Side-chain swaps in a minibinder against a Chloroflexota cupin

The target was a cupin from unclassified Chloroflexota, possibly a single domain of a longer protein.

Target sequence: MIVRNFLDAPGQVQSIHGGKGQGKNARVFDKPDFDTPLKFINYVELEPGASIGVHRHGDNEEVYVVLSGNGVMIVNDERQAVKTGDIILNKPGWEHGIENTSLEHLAIFVFEVDKRGDL

Starting binder sequence: GIRFTPEEQALYRRFAADHPEYADAFRRLMELVIQNQRAERRQARGPSAENAAELRRLVEQISAIFAQLEQEDYAAYHAAQDLSFELLALLRRQ

Structure prediction before any mutation:
Amino acid sequence: MIVRNFLDAPGQVQSIHGGKGQGKNARVFDKPDFDTPLKFINYVELEPGASIGVHRHGDNEEVYVVLSGNGVMIVNDERQAVKTGDIILNKPGWEHGIENTSLEHLAIFVFEVDKRGDL
Amino acid sequence: GIRFTPEEQALYRRFAADHPEYADAFRRLMELVIQNQRAERRQARGPSAENAAELRRLVEQISAIFAQLEQEDYAAYHAAQDLSFELLALLRRQ
């Protein structure tokens, strides 16, 4: 059984993708841990008013899971309020970011999967 | 500069082999991450305003290097991010 606690994962406080303010960015599982094209599993905790800056990925999908708090998700030119329990799928090539518009910390779970390849 | 352990030197070499153009920037990033971890440990043992200010400056400098890499070369940015997490894992074990 392989178990890791995201509160104990290696991480640091940083600005994320040129976003406002800063957040804790921690890596729970890394690429060598997987036998599949899963790239990583990260925990992110954004301070009030902080954001993950809008950015674009290549050939991968990225999933955000809102663990606690609320904010505004940006995908391409669309903005939508998100809250605890929401899961956001970012398709390859989509621009995306998230803002903590609240007075509480916004905690999210982030993972990325590379384009399918032959196994 | 900070003298790297053999494991830290191996991380630097992996990055520099693949992204020689950014080798100096990555070396600086590694030094800042090490300094930031030391400052985090000091703050955890006894908070002080001086150490809090140092942490803010370190975070700004780390963030600036990632922003530069993201702007200039996404592959180098991705590698730097991944290897910085490996560095953080090594430092946690010390």

All structures and binding outcomes described here were predicted by computation, and none was measured.

Candidate 1. The swap was R92Q, and its predicted effect was a tighter hold on the target than the starting design had. In binder helix 4, R92 had hydrogen-bonded to the backbone of target D8 and lain against D8 and P10. Glutamine kept the hydrogen bond and the P10 contact but no longer packed against D8. A neutral amide can serve a backbone partner, so the long, charged arginine was apparently unnecessary, although the contacts did not explain the gain. This candidate became the reference, the design on which later swaps were made and against which they were judged.

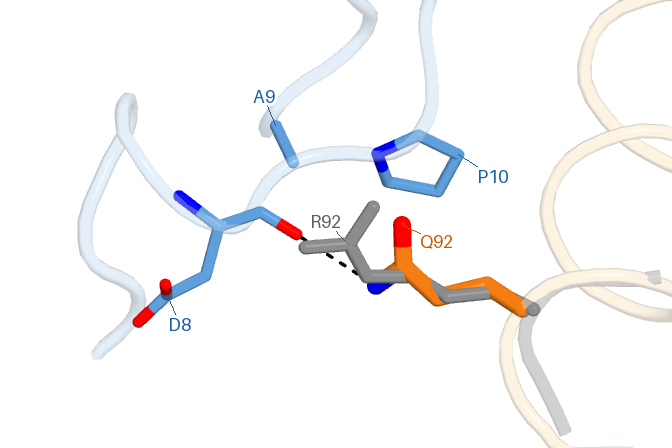
R92Q beside target D8, A9 and P10, with the old side chain in gray, the new one in orange and target residues in blue. The close-ups each come from a single predicted structure, whose polar contacts are dashed; the discussion ignores those that don't recur across predictions.

Candidate 2. The Q37K variant would be expected to bind about as tightly as the reference. Q37, in binder helix 2, had only grazed target G11 and Q12. Lysine formed a hydrogen bond to the G11 backbone, and binder I62 came to rest against target Q12. The new bond may have done little more than repay the cost of ordering a flexible side chain and displacing water. The swap was not kept.

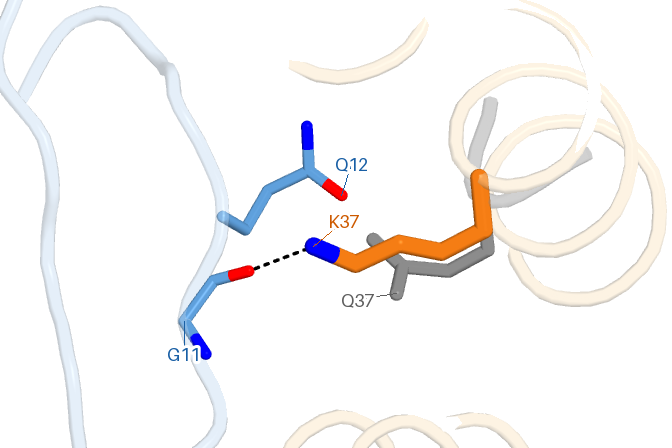
Q37K with target G11 and Q12.

Candidate 3. With N36S, predicted binding worsened. N36, also in binder helix 2, had made marginal contact with target Q12, and serine turned this into a hydrogen bond. Elsewhere, however, binder A89 lost its packing against target P10. That nonpolar contact may have been worth more than the added polar one. N36 was retained.

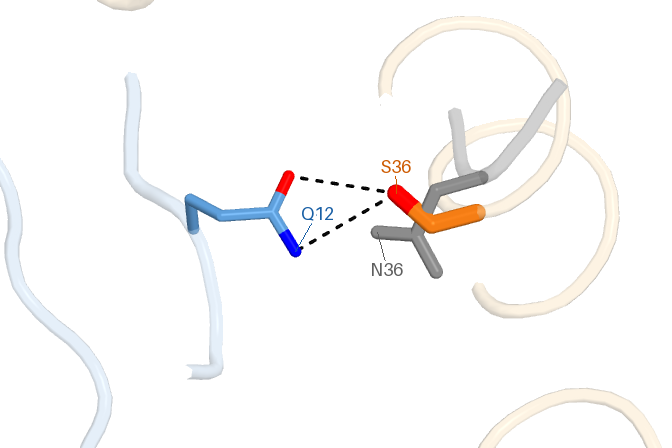
N36S with target Q12.

Candidate 4. Q81A left the modelled hold on the target neither tighter nor looser. Q81, in binder helix 4, had brushed target Q14 and N25, whereas alanine made no lasting contact. Binder F66 also stopped packing against target Q14. Neither contact appeared to contribute much in this background, and the reference kept Q81.

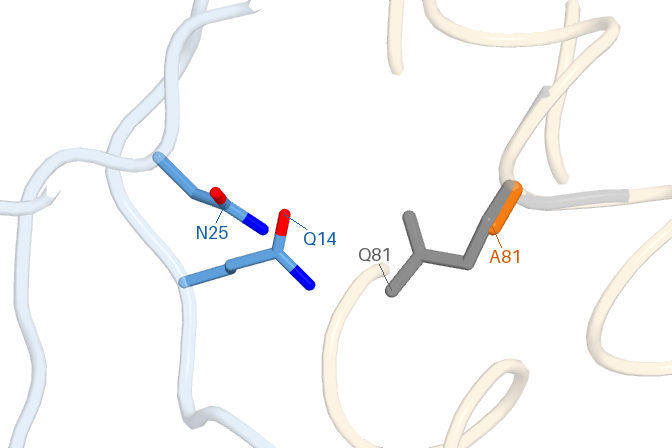
Q81A with target Q14 and N25.

Candidate 5. E86F would be expected to bind more weakly than the reference. Position 86, in binder helix 4, only skimmed target D30, whether it held glutamate or phenylalanine, so the contacts did not account for the decline. One possibility was that the swap left a hydrophobic ring exposed next to a charged residue, with no surface to bury it against. It was discarded.

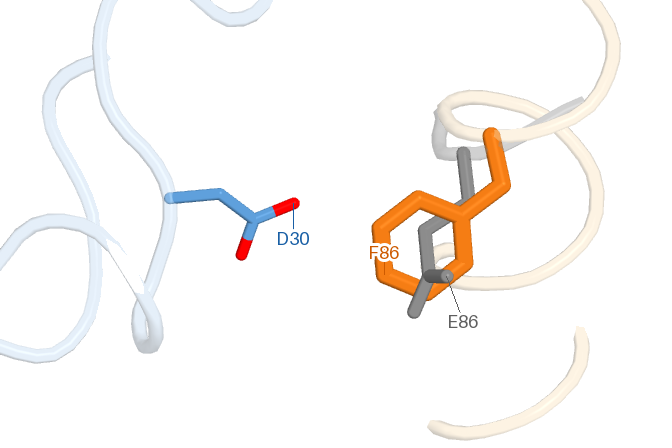
E86F with target D30.

Candidate 6. Predicted binding held steady with E40M. E40, in binder helix 2, had lain at the margin of target V13. Methionine could in principle pack well against a valine, but it made no persistent contact with the target. The position seemed too peripheral for a nonpolar side chain to help, and the reference was unchanged.

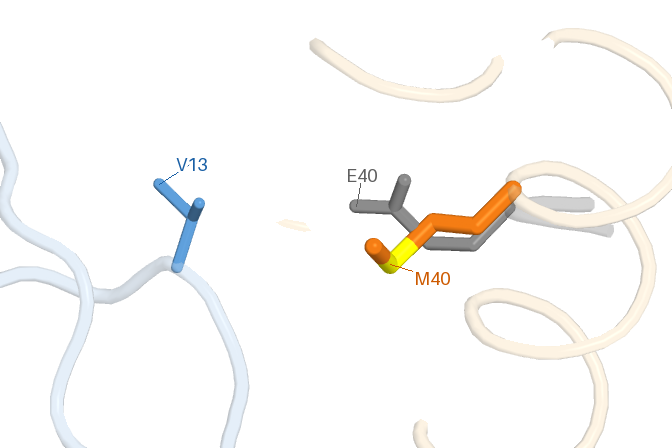
E40M with target V13.

Candidate 7. For L88F, the predicted hold on the target was much looser. L88, in binder helix 4, had rested on target P10, G11 and Q12, where a loop leads into a strand. Phenylalanine covered the same residues, while binder F66 lost its contact with target Q14. That loss had been harmless in candidate 4, making it an unlikely sole cause. More plausibly, the large, rigid ring fitted poorly so close to the target backbone and disturbed the seating of the helix. L88 was retained.

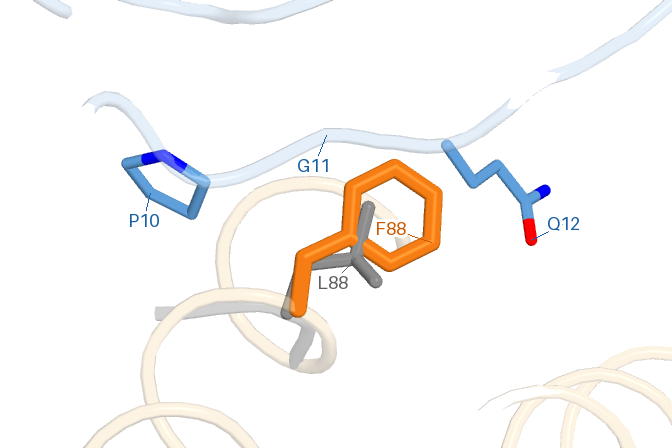
L88F with target P10, G11 and Q12.

Candidate 8. The F66L variant would be expected to bind more tightly than the reference. F66, in binder helix 3, had packed against target Q14, which the smaller leucine hardly reached. Binder Q81 now hydrogen-bonded to Q14, and binder D82 no longer sat close to the like-charged target D30. Removing the ring may have let the Q14 amide meet a polar partner and allowed a small shift that eased the repulsion. This candidate, carrying R92Q + F66L, became the reference.

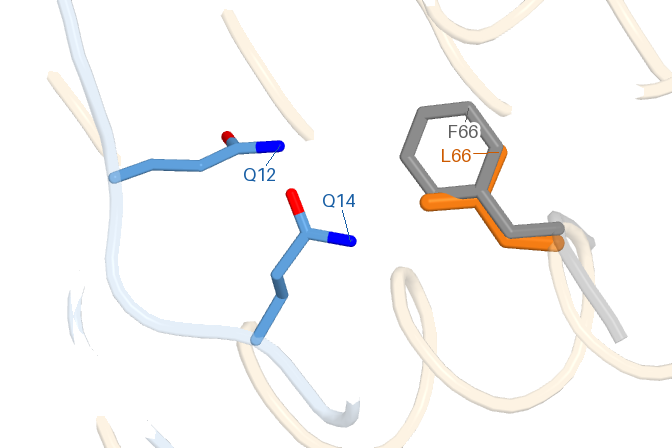
F66L with target Q12 and Q14.

Candidate 9. Modelled binding worsened with F85Y. F85, in binder helix 4, had lain across the target strand at N25, A26 and R27. Tyrosine preserved that packing and added hydrogen bonds to target N25 and N42, but the bond between binder Q81 and target Q14 disappeared. A hydroxyl must give up water to enter an interface, and its new bonds may not have covered both that cost and the lost Q14 bond. F85 was retained.

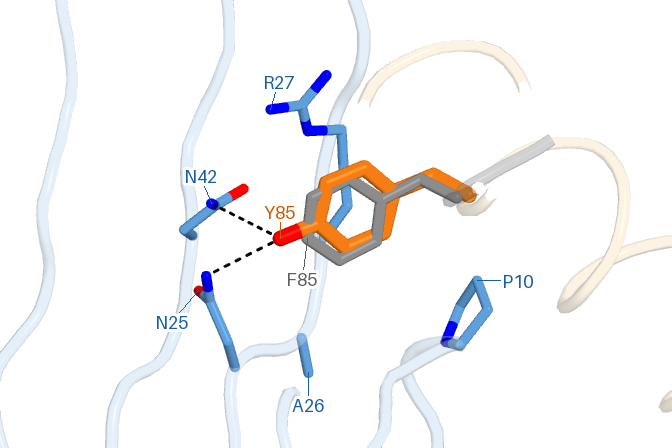
F85Y with target P10, N25, A26, R27 and N42.

Candidate 10. L88T loosened the predicted hold on the target. Whereas leucine had reached from binder helix 4 across target P10, G11 and Q12, threonine packed against P10 alone. Binder F85 picked up a contact with G11, apparently without making up the difference. Threonine was probably too short to span this stretch, and its branching near the backbone also suits a helix less well. The swap was dropped.

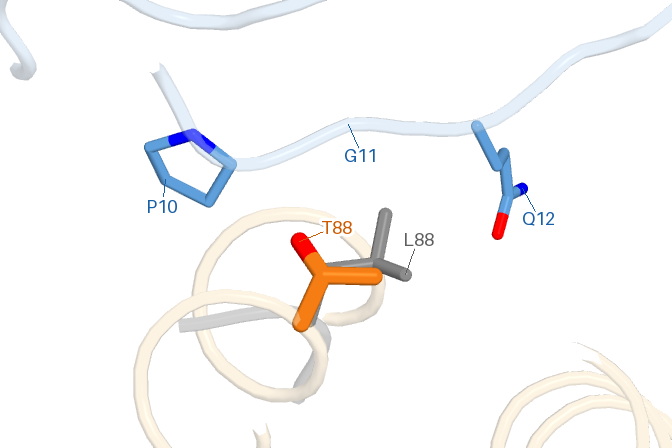
L88T with target P10, G11 and Q12.

Candidate 11. Q37K, now made in the R92Q + F66L background, would be expected to bind about as tightly as the reference. The glutamine in binder helix 2 had just skirted target G11, and lysine again hydrogen-bonded to the G11 backbone. The bond thus recurred in both backgrounds without a discernible benefit, consistent with an exposed site where water competes well. Q37 was retained.

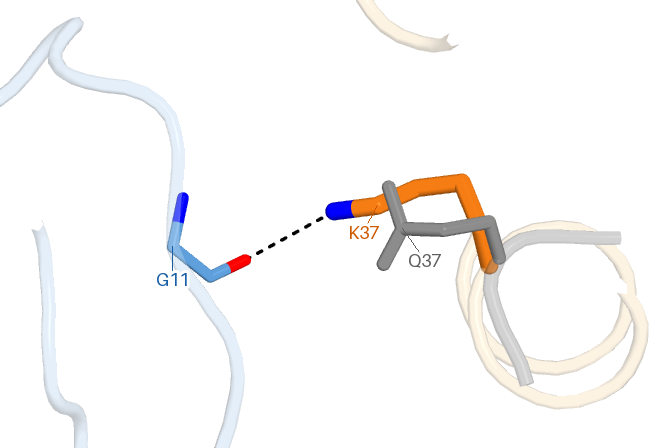
Q37K with target G11.

Candidate 12. With Q71A, predicted binding held. Neither glutamine nor alanine at this position in binder helix 3 had a stable contact with the target. Alanine is well suited to helices, and there was no interaction for the shorter side chain to lose. The reference stayed as it was.

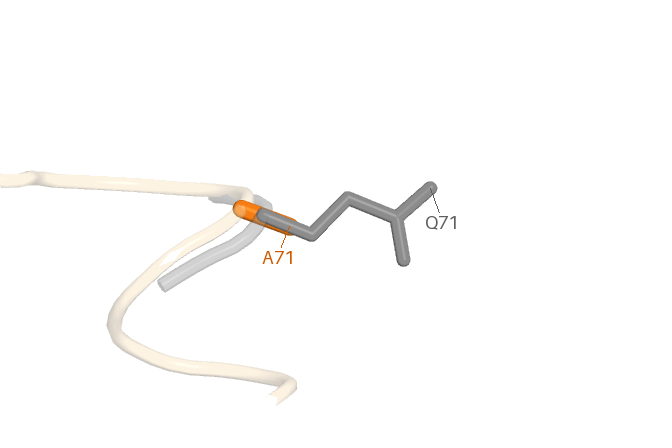
Q71A, with no target residue near enough to be drawn.

Candidate 13. V59Q made the computed hold neither tighter nor looser. In the reference, V59 of binder helix 3 packed against target V13 and Q22. Glutamine kept the V13 contact, presumably through the nonpolar part of its side chain, and gave up Q22. This suggested that the Q22 contact was dispensable and that the position could accept a polar residue. The swap was not carried forward.

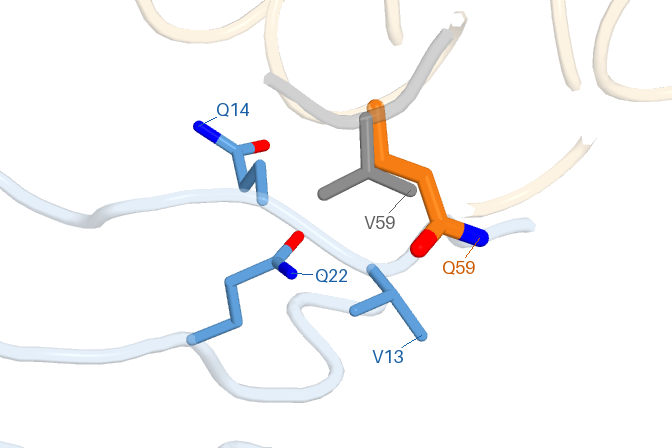
V59Q with target V13, Q14 and Q22.

Candidate 14. The L88N variant would be expected to bind about as tightly as the reference. From binder helix 4, asparagine still packed against target P10 and G11, and it replaced leucine's packing on Q12 with a hydrogen bond. Binder F85 also gained a contact with G11. Asparagine resembles leucine in size and branching, so the results at position 88 pointed to shape more than hydrophobicity: threonine seemed too short and phenylalanine too bulky. L88 remained in the reference.

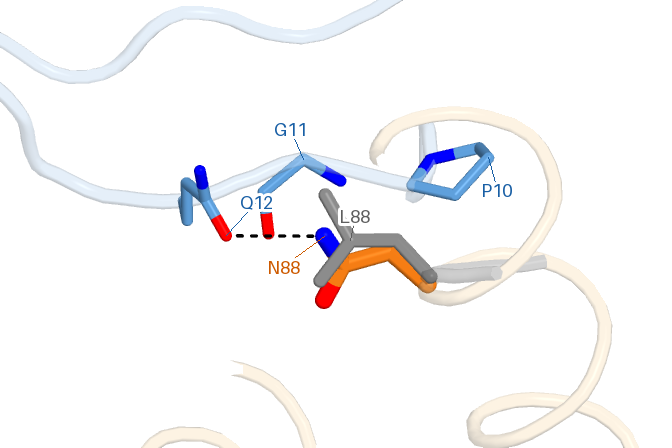
L88N with target P10, G11 and Q12.

Candidate 15. Predicted binding held with Y74R. Y74, in binder helix 4, had been in loose contact with the target loop residues H17, H55, R56 and H57. Arginine formed a hydrogen bond to the R56 backbone. Any benefit may have been offset by the flexibility of the new side chain or by placing its positive charge near a target arginine. The swap was not adopted.

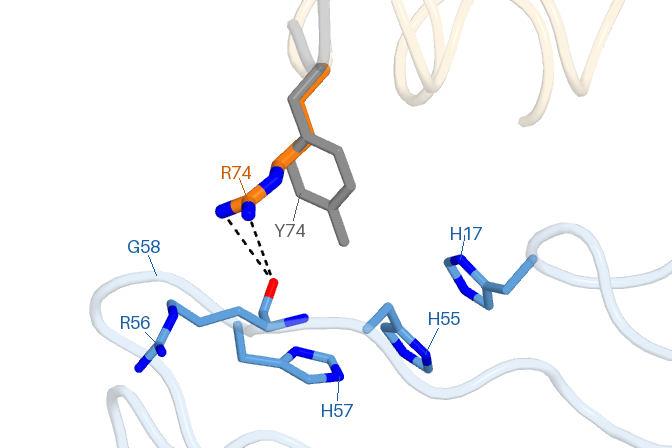
Y74R with target H17, H55, R56, H57 and G58.

Candidate 16. For D82Y, the predicted hold on the target was looser. D82, in binder helix 4, had formed a salt bridge with target R27. Tyrosine gave this up and lay against target D30 and P32 instead, and binder Q81 lost its hydrogen bond to target Q14. The new packing was apparently a poor exchange for the charge pair and the hydrogen bond, although their separate contributions could not be resolved. D82 was retained.

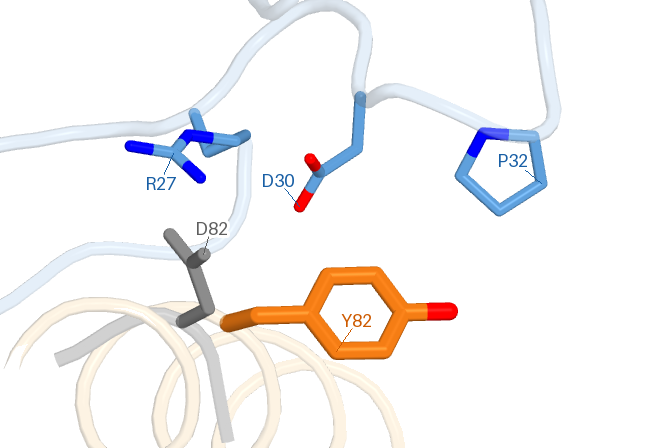
D82Y with target R27, D30 and P32.

The best design overall was candidate 8, R92Q + F66L. It was predicted to bind more tightly than the starting design, and its interface was modelled with confidence.

Final binder sequence: GIRFTPEEQALYRRFAADHPEYADAFRRLMELVIQNQRAERRQARGPSAENAAELRRLVEQISAILAQLEQEDYAAYHAAQDLSFELLALLQRQ

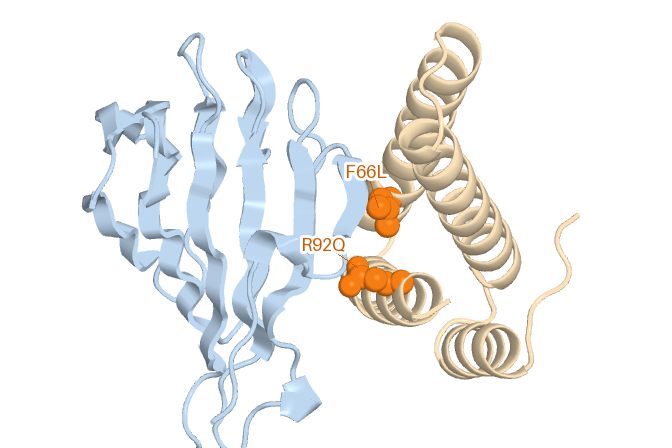
The whole final complex, with the target in pale blue, the binder in pale orange and the side chains changed by R92Q + F66L as orange spheres.

Taken together, the predictions favored an interface carried by binder helices 3 and 4. On helix 4, they favored a leucine-sized side chain at 88 over target P10 to Q12, phenylalanine at 85 over target N25 to R27, and an acid at 82 opposite target R27. Glutamine was preferred to arginine at 92, beside the target D8 backbone and P10. On helix 3, leucine was preferred to phenylalanine at 66, probably in part because it let binder Q81 bond to target Q14, a bond that two of the candidates predicted to be weaker had lost. Position 59 accepted valine or glutamine against target V13.

Other contacts were present in both the starting and final designs but were never tested by a swap. Binder S63 hydrogen-bonded to the target S15 backbone, binder E70 and Y77 engaged target H17, and binder A89 rested on target P10.

The predictions argued most strongly against phenylalanine at binder position 88. They also disfavored threonine there, tyrosine at 82 or 85, phenylalanine at 86 and serine at 36. New hydrogen bonds from positions 36, 37, 74 and 85 brought no predicted gain. Overall, the models of this target favored side chains of well-matched size that preserved the central packing and polar pairs over added bulk or extra bonds at the margins.